Engineer: Here are the two chains, starting with the target, a four helix bundle protein from Gemmatimonadota.
Target: MSAFERLDAWKVCHELVLALHRFIKSLPDSQQDDALICDVMRAAILATAKIARGSGTHHRRMFQRCVDLAAGQLGELGYHLMMAREFGVLPPEKWKEFDALRGRAVFYTFKLYISLGVSPDAGTSPDTEGEGVRDP
The binder is a nanobody.
Starting binder: QVQLVESGGGLVQPGGSLRLSCAASRSVSSFAFYGWYRQAPGKERESVASHSSEGYIYYADSVKGRFTISRDNAKNTVYLQMNSLKPEDTAVYYCTTILKGRREASWGQGTQVTVSS

Folding the sequences together gives this model.
């Protein structure tokens, strides 16, 4: 079993890819190559692949960067799903299903991102003691 | 940037309870994600409980049914209620958050929880 297969973030992203694939295969053959549908599938696969790529890197910070890129791909997927709905390619109930799966994928991706991070005080410079210099 | 300050840790006997608090310098309603992580000596940091603004909740299997994550918007505070504590729960507990629209996590300094007889 590959290292990424143990990651909840990967599992949820992979589940989303499989759900999207099943939906696409249920469409008439002439609709399976629709550009909006292809954009949706590509973004979901790329998010999942970024997590897998990160799990194979040398450094924890590189892994975390790949996970952040996966979060970005999940954001892009959100846009593609919205466009597919707006243009009538994606039924509203399917949009709701996939957007919920995307939201769950984002949640686990954030959780993994945080687990890969260093303590906030690890890189703190001496001048951060005042705190009044930086705004939220 | 969010400042997070944990409190409520301490020494407790097995079967006891503690409530950890995490006071935030920003409104908790601005968090996309918040959670509690813990690290025991010689172990890797692990996720204990997490919650998102969209309503997703996670608990580690080792704490399900015993720990509850919650928040108080009026006090800008996140909580971890820990019941039926076990020696295996001994660790430094850290509060963390990600603001809406951001990707960088903010962390507290941690609070020690020790469960021993």
């Amino acid at each position: 079993m590959s290292a990424f297969e143990r990651l909840d973030a990967w599992k949820v992203c992979h589940e989303l890819v499989l759900a999207l694939h099943r939906f696409i295969k249920s469409l008439p053959d002439s609709q399976q190559d629709d550009a909006l549908i292809c954009d949706v599938m590509r973004a979901a696969i790329l998010a999942t692949a970024k997590i897998a790529r990160g799990s194979g890197t040398h450094h924890r910070r590189m892994f975390q960067r790949c996970v952040d890129l996966a979060a970005g791909q999940l954001g892009e997927l959100g846009y593609h799903l919205m466009m597919a709905r707006e243009f009538g390619v994606l039924p509203p109930e399917k949009w709701k299903e996939f957007d919920a799966l995307r939201g769950r994928a984002v949640f686990y991706t954030f959780k993994l991102y945080i687990s890969l991070g260093v303590s906030p005080d690890a890189g703190t410079s001496p001048d951060t003691e005042g705190e009044g210099v930086r705004d939220p | 940037q969010v400042q997070l300050v944990e409190s409520g840790g301490g020494l407790v006997q097995p079967g006891g309870s503690l409530r950890l608090s995490c006071a935030a310098s920003r409104s908790v309603s601005s968090f996309a994600f918040y959670g509690w992580y813990r690290q025991a000596p010689g172990k890797e940091r692990e996720s204990v409980a997490s919650h998102s603004s969209e309503g997703y909740i996670y608990y580690a299997d080792s704490v399900k049914g015993r720990f509850t994550i919650s928040r108080d918007n009026a006090k800008n505070t996140v909580y971890l209620q820990m019941n039926s504590l076990k020696p295996e729960d001994t660790a430094v507990y850290y509060c963390t958050t990600i603001l809406k629209g951001r990707r960088e996590a903010s962390w507290g300094q941690g609070t020690q929880v020790t469960v021993s007889s």
Where does the binder sit?

Analyst: On a largely helical face of the target. In the starting model, the binder's Phe33, in CDR1, packs against the target's Phe107, Phe110, Lys111 and Ile114. From CDR2, Ser50, Ser52, Tyr56 and Tyr58 all touch Phe107, and Tyr56 also reaches Gly103 and Arg104. From CDR3, Thr96 and Ile98 meet Ile114, while Arg103 forms a salt bridge with Asp68. These structures and every verdict on binding are a prediction model's reasonable guesses; nothing here is measured.

Engineer: Suppose S52M+T96I were introduced into the binder, one substitution in CDR2 and one in CDR3. What would happen to its binding?

Analyst: It would probably weaken, so the starting design stays the best so far. Ser52 touches Phe107 and Thr96 touches Ile114. Both replacements are larger and more nonpolar, which sounds suited to greasy neighbors, yet the model settles on no reliable pose. Perhaps the added bulk fits poorly, but the pair can't show which substitution matters.

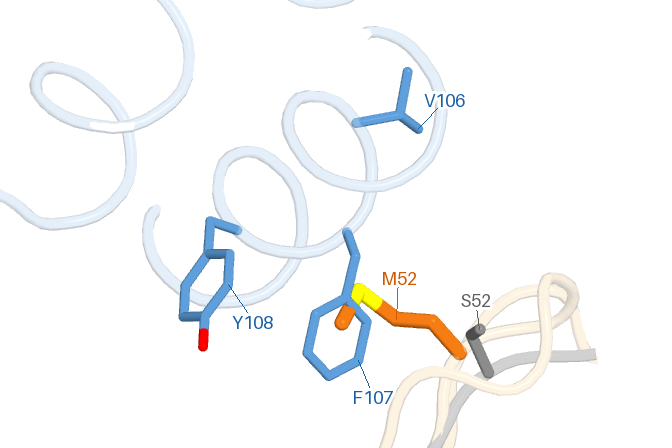
S52M near the target's Val106, Phe107 and Tyr108, laid onto the earlier design's pose, with the old side chain gray, the new one orange and the target's residues blue. Here and below, any dashes link polar atoms that lie close in one sampled model; the description keeps to bonds found in a majority of the models.

Engineer: Can T96F+A105L be regarded as beneficial for engagement of the target? Both positions are in CDR3.

Analyst: No, it is predicted to be detrimental, and the starting design is kept. Thr96 packs on Ile114, and Ala105 only grazes Tyr113 and Ile114. Phe and Leu bring much more nonpolar bulk, and the modelled complex loses its definition. Crowding is a plausible reason, though either substitution could be responsible.

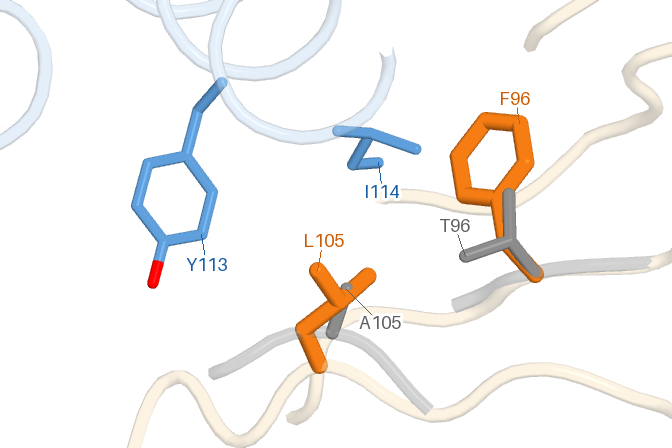
T96F and A105L near the target's Tyr113 and Ile114, laid onto the earlier design's pose.

Engineer: Hey, R26K+S50G: good idea or bad idea for binding? That's CDR1 and CDR2.

Analyst: Bad idea; binding is expected to drop, so the starting design still leads. Arg26 has no steady contact with the target, and Lys keeps its positive charge. Ser50 does pack on Phe107, and Gly has no side chain to offer there. That may be the larger loss, but without a dependable pose the contacts can't confirm it.

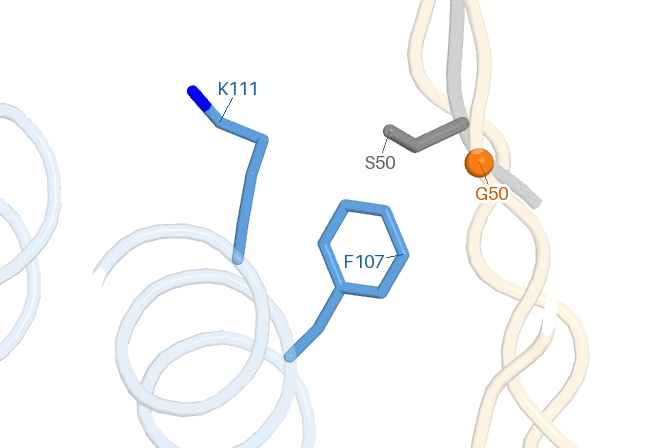
S50G near the target's Phe107 and Lys111.

Engineer: Could F33L+A105V give the binder a tighter hold on the target? One is in CDR1, the other in CDR3.

Analyst: Yes, a tighter hold is predicted, and this variant becomes the best design so far. Leu33 keeps all four of Phe33's contacts: Phe107, Phe110, Lys111 and Ile114. Val105 now packs on Tyr113 and Ile114, where Ala105 barely reached, probably because Val offers more nonpolar surface. Ala32 and Arg103 also gain packing on Phe110, although Arg45, Ser47 and Trp107 each lose a contact. The improvement belongs to the pair.

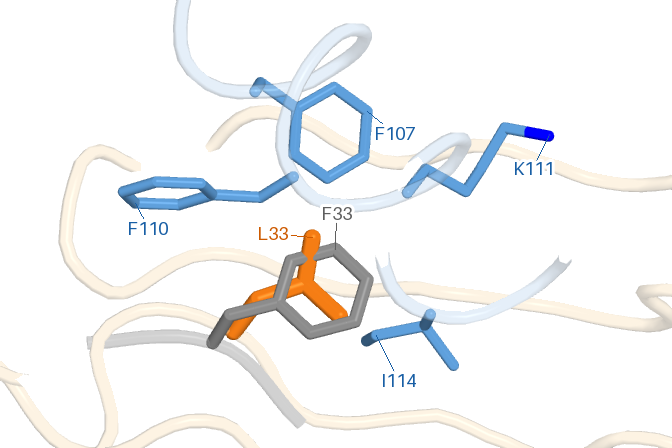
F33L near the target's Phe107, Phe110, Lys111 and Ile114.

Engineer: Suppose S50A+I98T were introduced into that design, in CDR2 and CDR3. What would happen to its binding?

Analyst: It would probably weaken, so the variant with Leu33 and Val105 remains the best. Ala50 still packs on Phe107, as Ser50 does. Ile98 packs on Phe110 and Ile114, but Thr98 holds no steady contact with the target. Thr is more polar, which likely suits those nonpolar neighbors less. Ala32 also loses Phe110, and Leu33 loses Lys111. The contacts point toward position 98 without proving it.

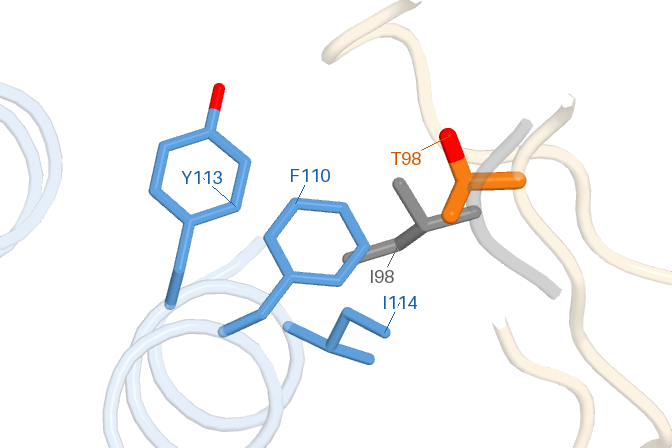
I98T near the target's Phe110, Tyr113 and Ile114.

Engineer: Can I98V+R103L, both in CDR3, be regarded as beneficial for engagement of the target?

Analyst: No, it is predicted to be strongly detrimental, and the best design so far is unchanged. Ile98 packs on Phe110 and Ile114. Arg103 packs on Asp68, Phe110 and Tyr113, pairs its charge with Asp68, and hydrogen-bonds to Tyr113 through its own backbone. Val is a modest trim, whereas Leu can't form a salt bridge, so that loss is the likelier problem. The two changes are not separated, and no trustworthy pose emerges.

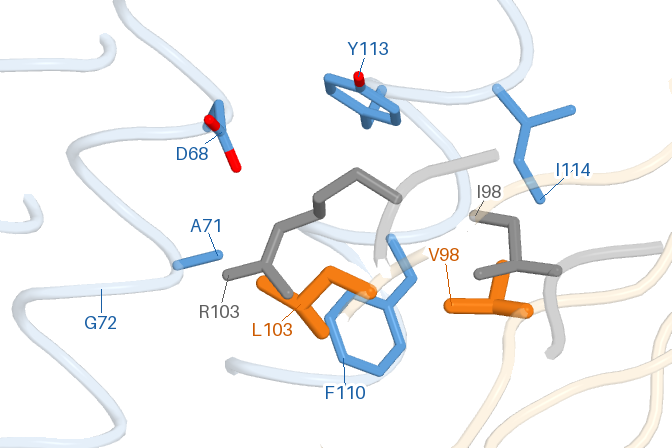
I98V and R103L near the target's Asp68, Ala71, Gly72, Phe110, Tyr113 and Ile114.

Engineer: Hey, I57M+R103Y: good idea or bad idea for binding? The first is in CDR2, the second in CDR3.

Analyst: Bad idea; binding is predicted to drop sharply, and the best design so far stands. Ile57 makes only slight contact with Phe107, so there is little to lose there. Arg103 has the salt bridge with Asp68 and the packing on Phe110 and Tyr113. Tyr is large and aromatic but lacks the positive charge, which may be why it can't stand in. The model gives no clear replacement contacts.

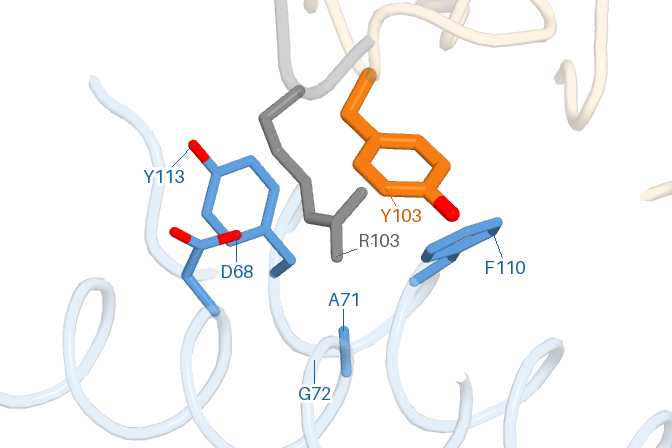
R103Y near the target's Asp68, Ala71, Gly72, Phe110 and Tyr113.

Engineer: Could S52I+I57T, both in CDR2, give the binder a tighter hold on the target?

Analyst: Yes, a much tighter hold is predicted, and this variant becomes the best design so far. Ser52 touches only Phe107; Ile52 packs on Val106, Phe107 and Phe110, a nonpolar side chain among nonpolar neighbors. Thr57 gives up Ile57's faint contact. The binder's pose shifts too: Glu54 gains a salt bridge with Arg102, while Leu33 loses Lys111 and Tyr37 loses its hydrogen bonds to Lys111 and Ser115. Ile52 probably helps, but the pair and the shift come together.

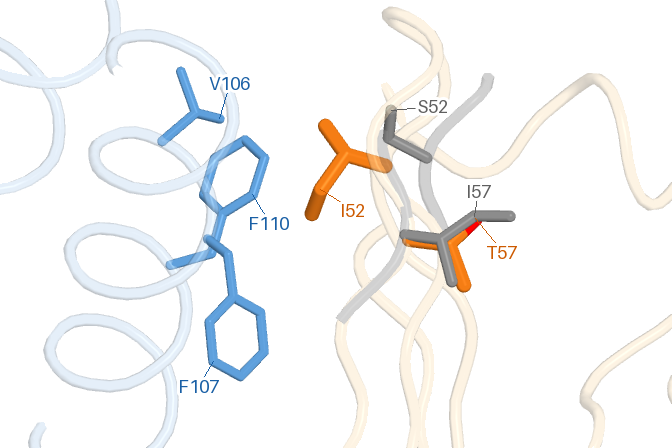
S52I and I57T near the target's Val106, Phe107 and Phe110, with the old binder laid onto the new pose.

Engineer: Suppose Y56F+Y58D were introduced there, again in CDR2. What would happen to its binding?

Analyst: It would probably weaken a great deal, so the variant with Ile52 and Thr57 stays in front. Tyr56 packs on Gly103, Arg104 and Phe107, and Tyr58 packs on Phe107. Phe56 remains aromatic and loses only the hydroxyl. Asp58 swaps an aromatic ring for a small charged group beside Phe107, which looks like the harsher change. That is an inference, since the pair isn't split and the pose is unclear.

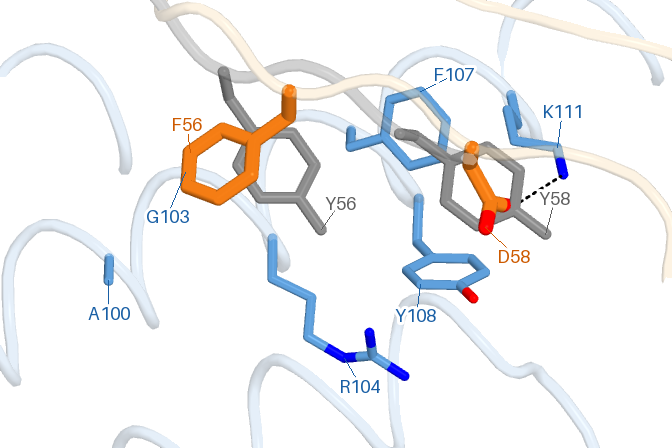
Y56F and Y58D near the target's Ala100, Gly103, Arg104, Phe107, Tyr108 and Lys111.

Engineer: Can A32R+Y56T be regarded as beneficial for engagement of the target? That's CDR1 and CDR2.

Analyst: No, it is predicted to be highly detrimental, and the best design so far is retained. Ala32 is a small residue packed on Phe110, and Arg is long and charged. Tyr56 covers Gly103, Arg104 and Phe107, and Thr is much smaller, with no ring. Either change could plausibly cost packing, and the uncertain pose doesn't say which matters more.

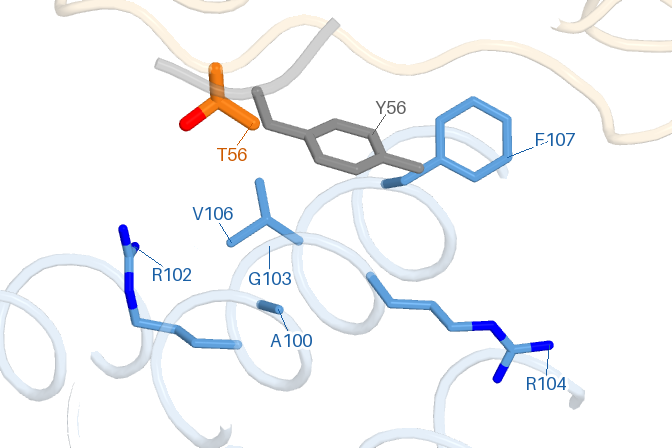
Y56T near the target's Ala100, Arg102, Gly103, Arg104, Val106 and Phe107.

Engineer: Hey, Y56L+R103M: good idea or bad idea for binding? One is in CDR2, the other in CDR3.

Analyst: Bad idea; binding is expected to fall steeply, and the best design so far holds its place. Leu56 would be nonpolar but not aromatic against Gly103, Arg104 and Phe107. Met103 is long but uncharged, so it can't replace Arg103's salt bridge with Asp68. Both losses may contribute, and the prediction yields no firm pose to divide them.

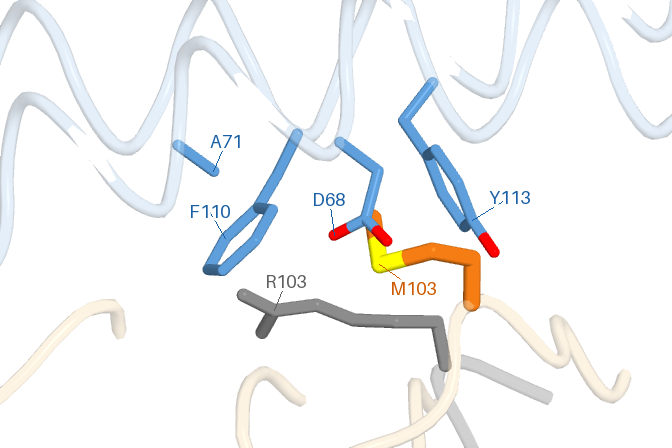
R103M near the target's Asp68, Ala71, Phe110 and Tyr113, laid onto the earlier design's pose.

Engineer: Could A32V+R103L give the binder a tighter hold on the target, with changes in CDR1 and CDR3?

Analyst: No, a far looser hold is predicted, so the best design so far is not replaced. Val32 is only a little larger than Ala32, which packs on Phe110. Leu103 removes the charge that Arg103 pairs with Asp68, probably the more serious change. Still, Val32 can't be cleared, because the two arrive together and the binding pose is not resolved.

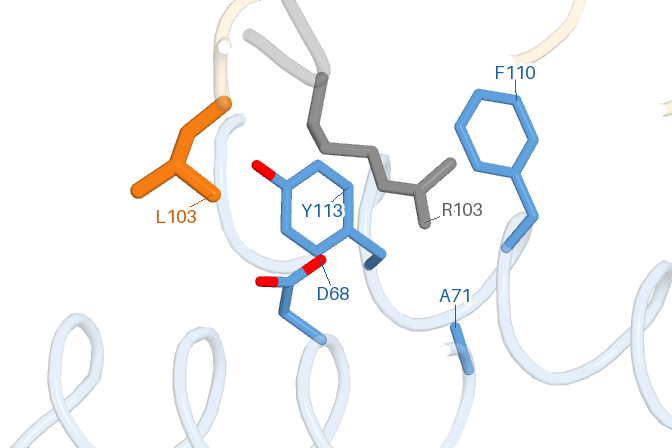
R103L near the target's Asp68, Ala71, Phe110 and Tyr113.

Engineer: Suppose Y56Q+R103I were introduced into the binder, in CDR2 and CDR3. What would happen to its binding?

Analyst: It would probably weaken severely, leaving the best design so far as it is. Gln56 is polar and has no ring to pack on Phe107 as Tyr56 does. Ile103 is nonpolar and can't pair with Asp68. Each loses something the current interface uses, but their shares can't be told apart, and the model commits to no new arrangement.

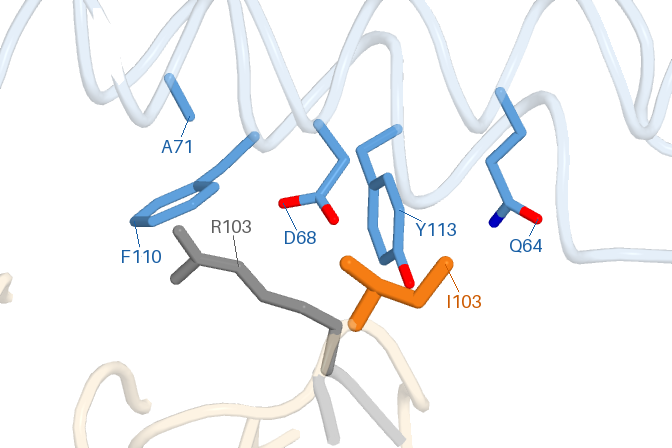
R103I near the target's Gln64, Asp68, Ala71, Phe110 and Tyr113, laid onto the earlier design's pose.

Engineer: Can L33F+I98A be regarded as beneficial for engagement of the target? This puts Phe back in CDR1 and trims CDR3.

Analyst: No, it is predicted to be very detrimental, and the best design so far remains. Leu33 now packs on Phe110 alone, and Phe33 may be too bulky for the shifted pose. Ile98 packs on Phe110 and Ile114, and Ala offers much less nonpolar surface. Either could do the damage; the contacts of this variant are too uncertain to tell.

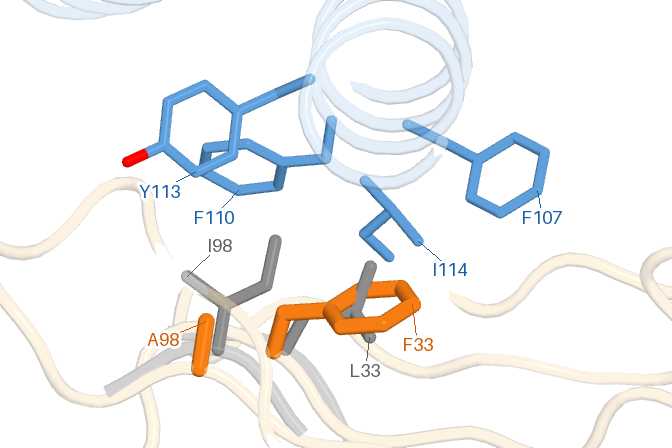
L33F and I98A near the target's Phe107, Phe110, Tyr113 and Ile114, laid onto the earlier design's pose.

Engineer: Hey, Y56N+R103K: good idea or bad idea for binding? Lys at least keeps the positive charge in CDR3.

Analyst: Bad idea; binding is predicted to drop heavily, and the best design so far is kept. Lys103 could in principle still pair with Asp68, so charge alone doesn't rescue this variant. Asn56 is small and polar where Tyr56 packs on Gly103, Arg104 and Phe107, which may explain much of the loss. Whether Lys103 would serve by itself stays open.

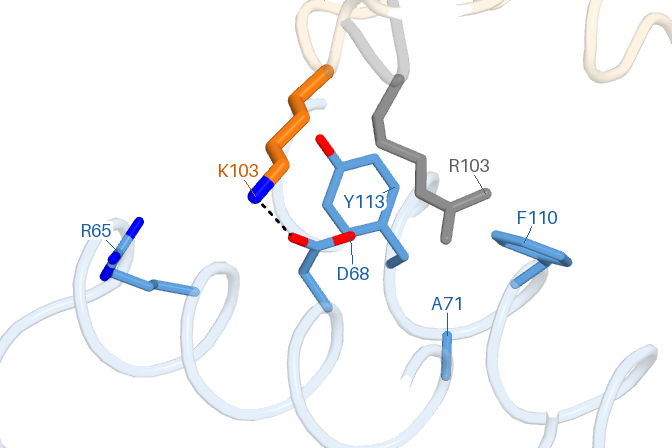
R103K near the target's Arg65, Asp68, Ala71, Phe110 and Tyr113.

Engineer: So which design finishes ahead?

Analyst: The one carrying F33L+A105V+S52I+I57T, predicted to bind far better than the starting design.
Final binder: QVQLVESGGGLVQPGGSLRLSCAASRSVSSFALYGWYRQAPGKERESVASHISEGYTYYADSVKGRFTISRDNAKNTVYLQMNSLKPEDTAVYYCTTILKGRREVSWGQGTQVTVSS

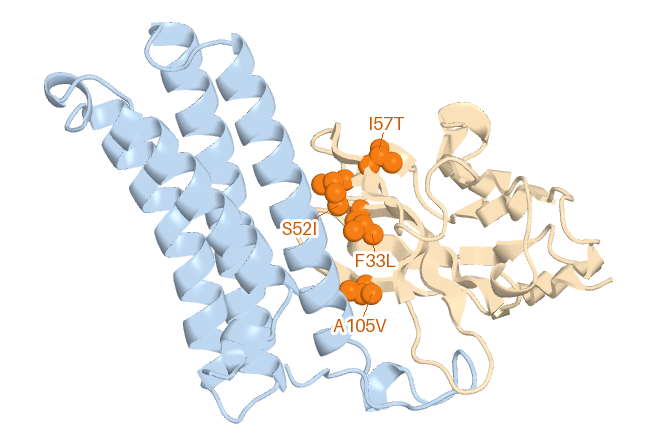
The whole final complex, with the target pale blue, the binder pale orange, and the side chains that differ from the start shown as orange spheres.

Engineer: What does this target want from a binder?

Analyst: The predictions favor nonpolar side chains of the right size against Val106, Phe107, Phe110 and Ile114. At position 52, Ile accompanies the largest gain, whereas Met appears in a losing pair, tested in the earlier pose. At 105, Val is in a winning pair and Leu in a losing one. Leu33 and Ile98 look worth keeping: Thr, Val and Ala at 98 all sit in weaker variants.

They also favor Tyr56 over Gly103, Arg104 and Phe107. Phe, Thr, Leu, Gln and Asn there all come with large losses, though always beside another change. Tyr58 is best left aromatic, and Ala32 small.

For charge, Arg103 facing Asp68 is the steadiest theme. Leu, Tyr, Met, Ile and even Lys all accompany steep predicted drops, again never alone. Glu54 facing Arg102 appears only in the best pose, so it is a promising feature rather than a tested one.

What to avoid, then, is removing Arg103's charge, shrinking Tyr56, putting polar groups against the Phe107 and Phe110 surface, or assuming that more bulk always helps. Testing these substitutions singly would settle much of the remaining doubt.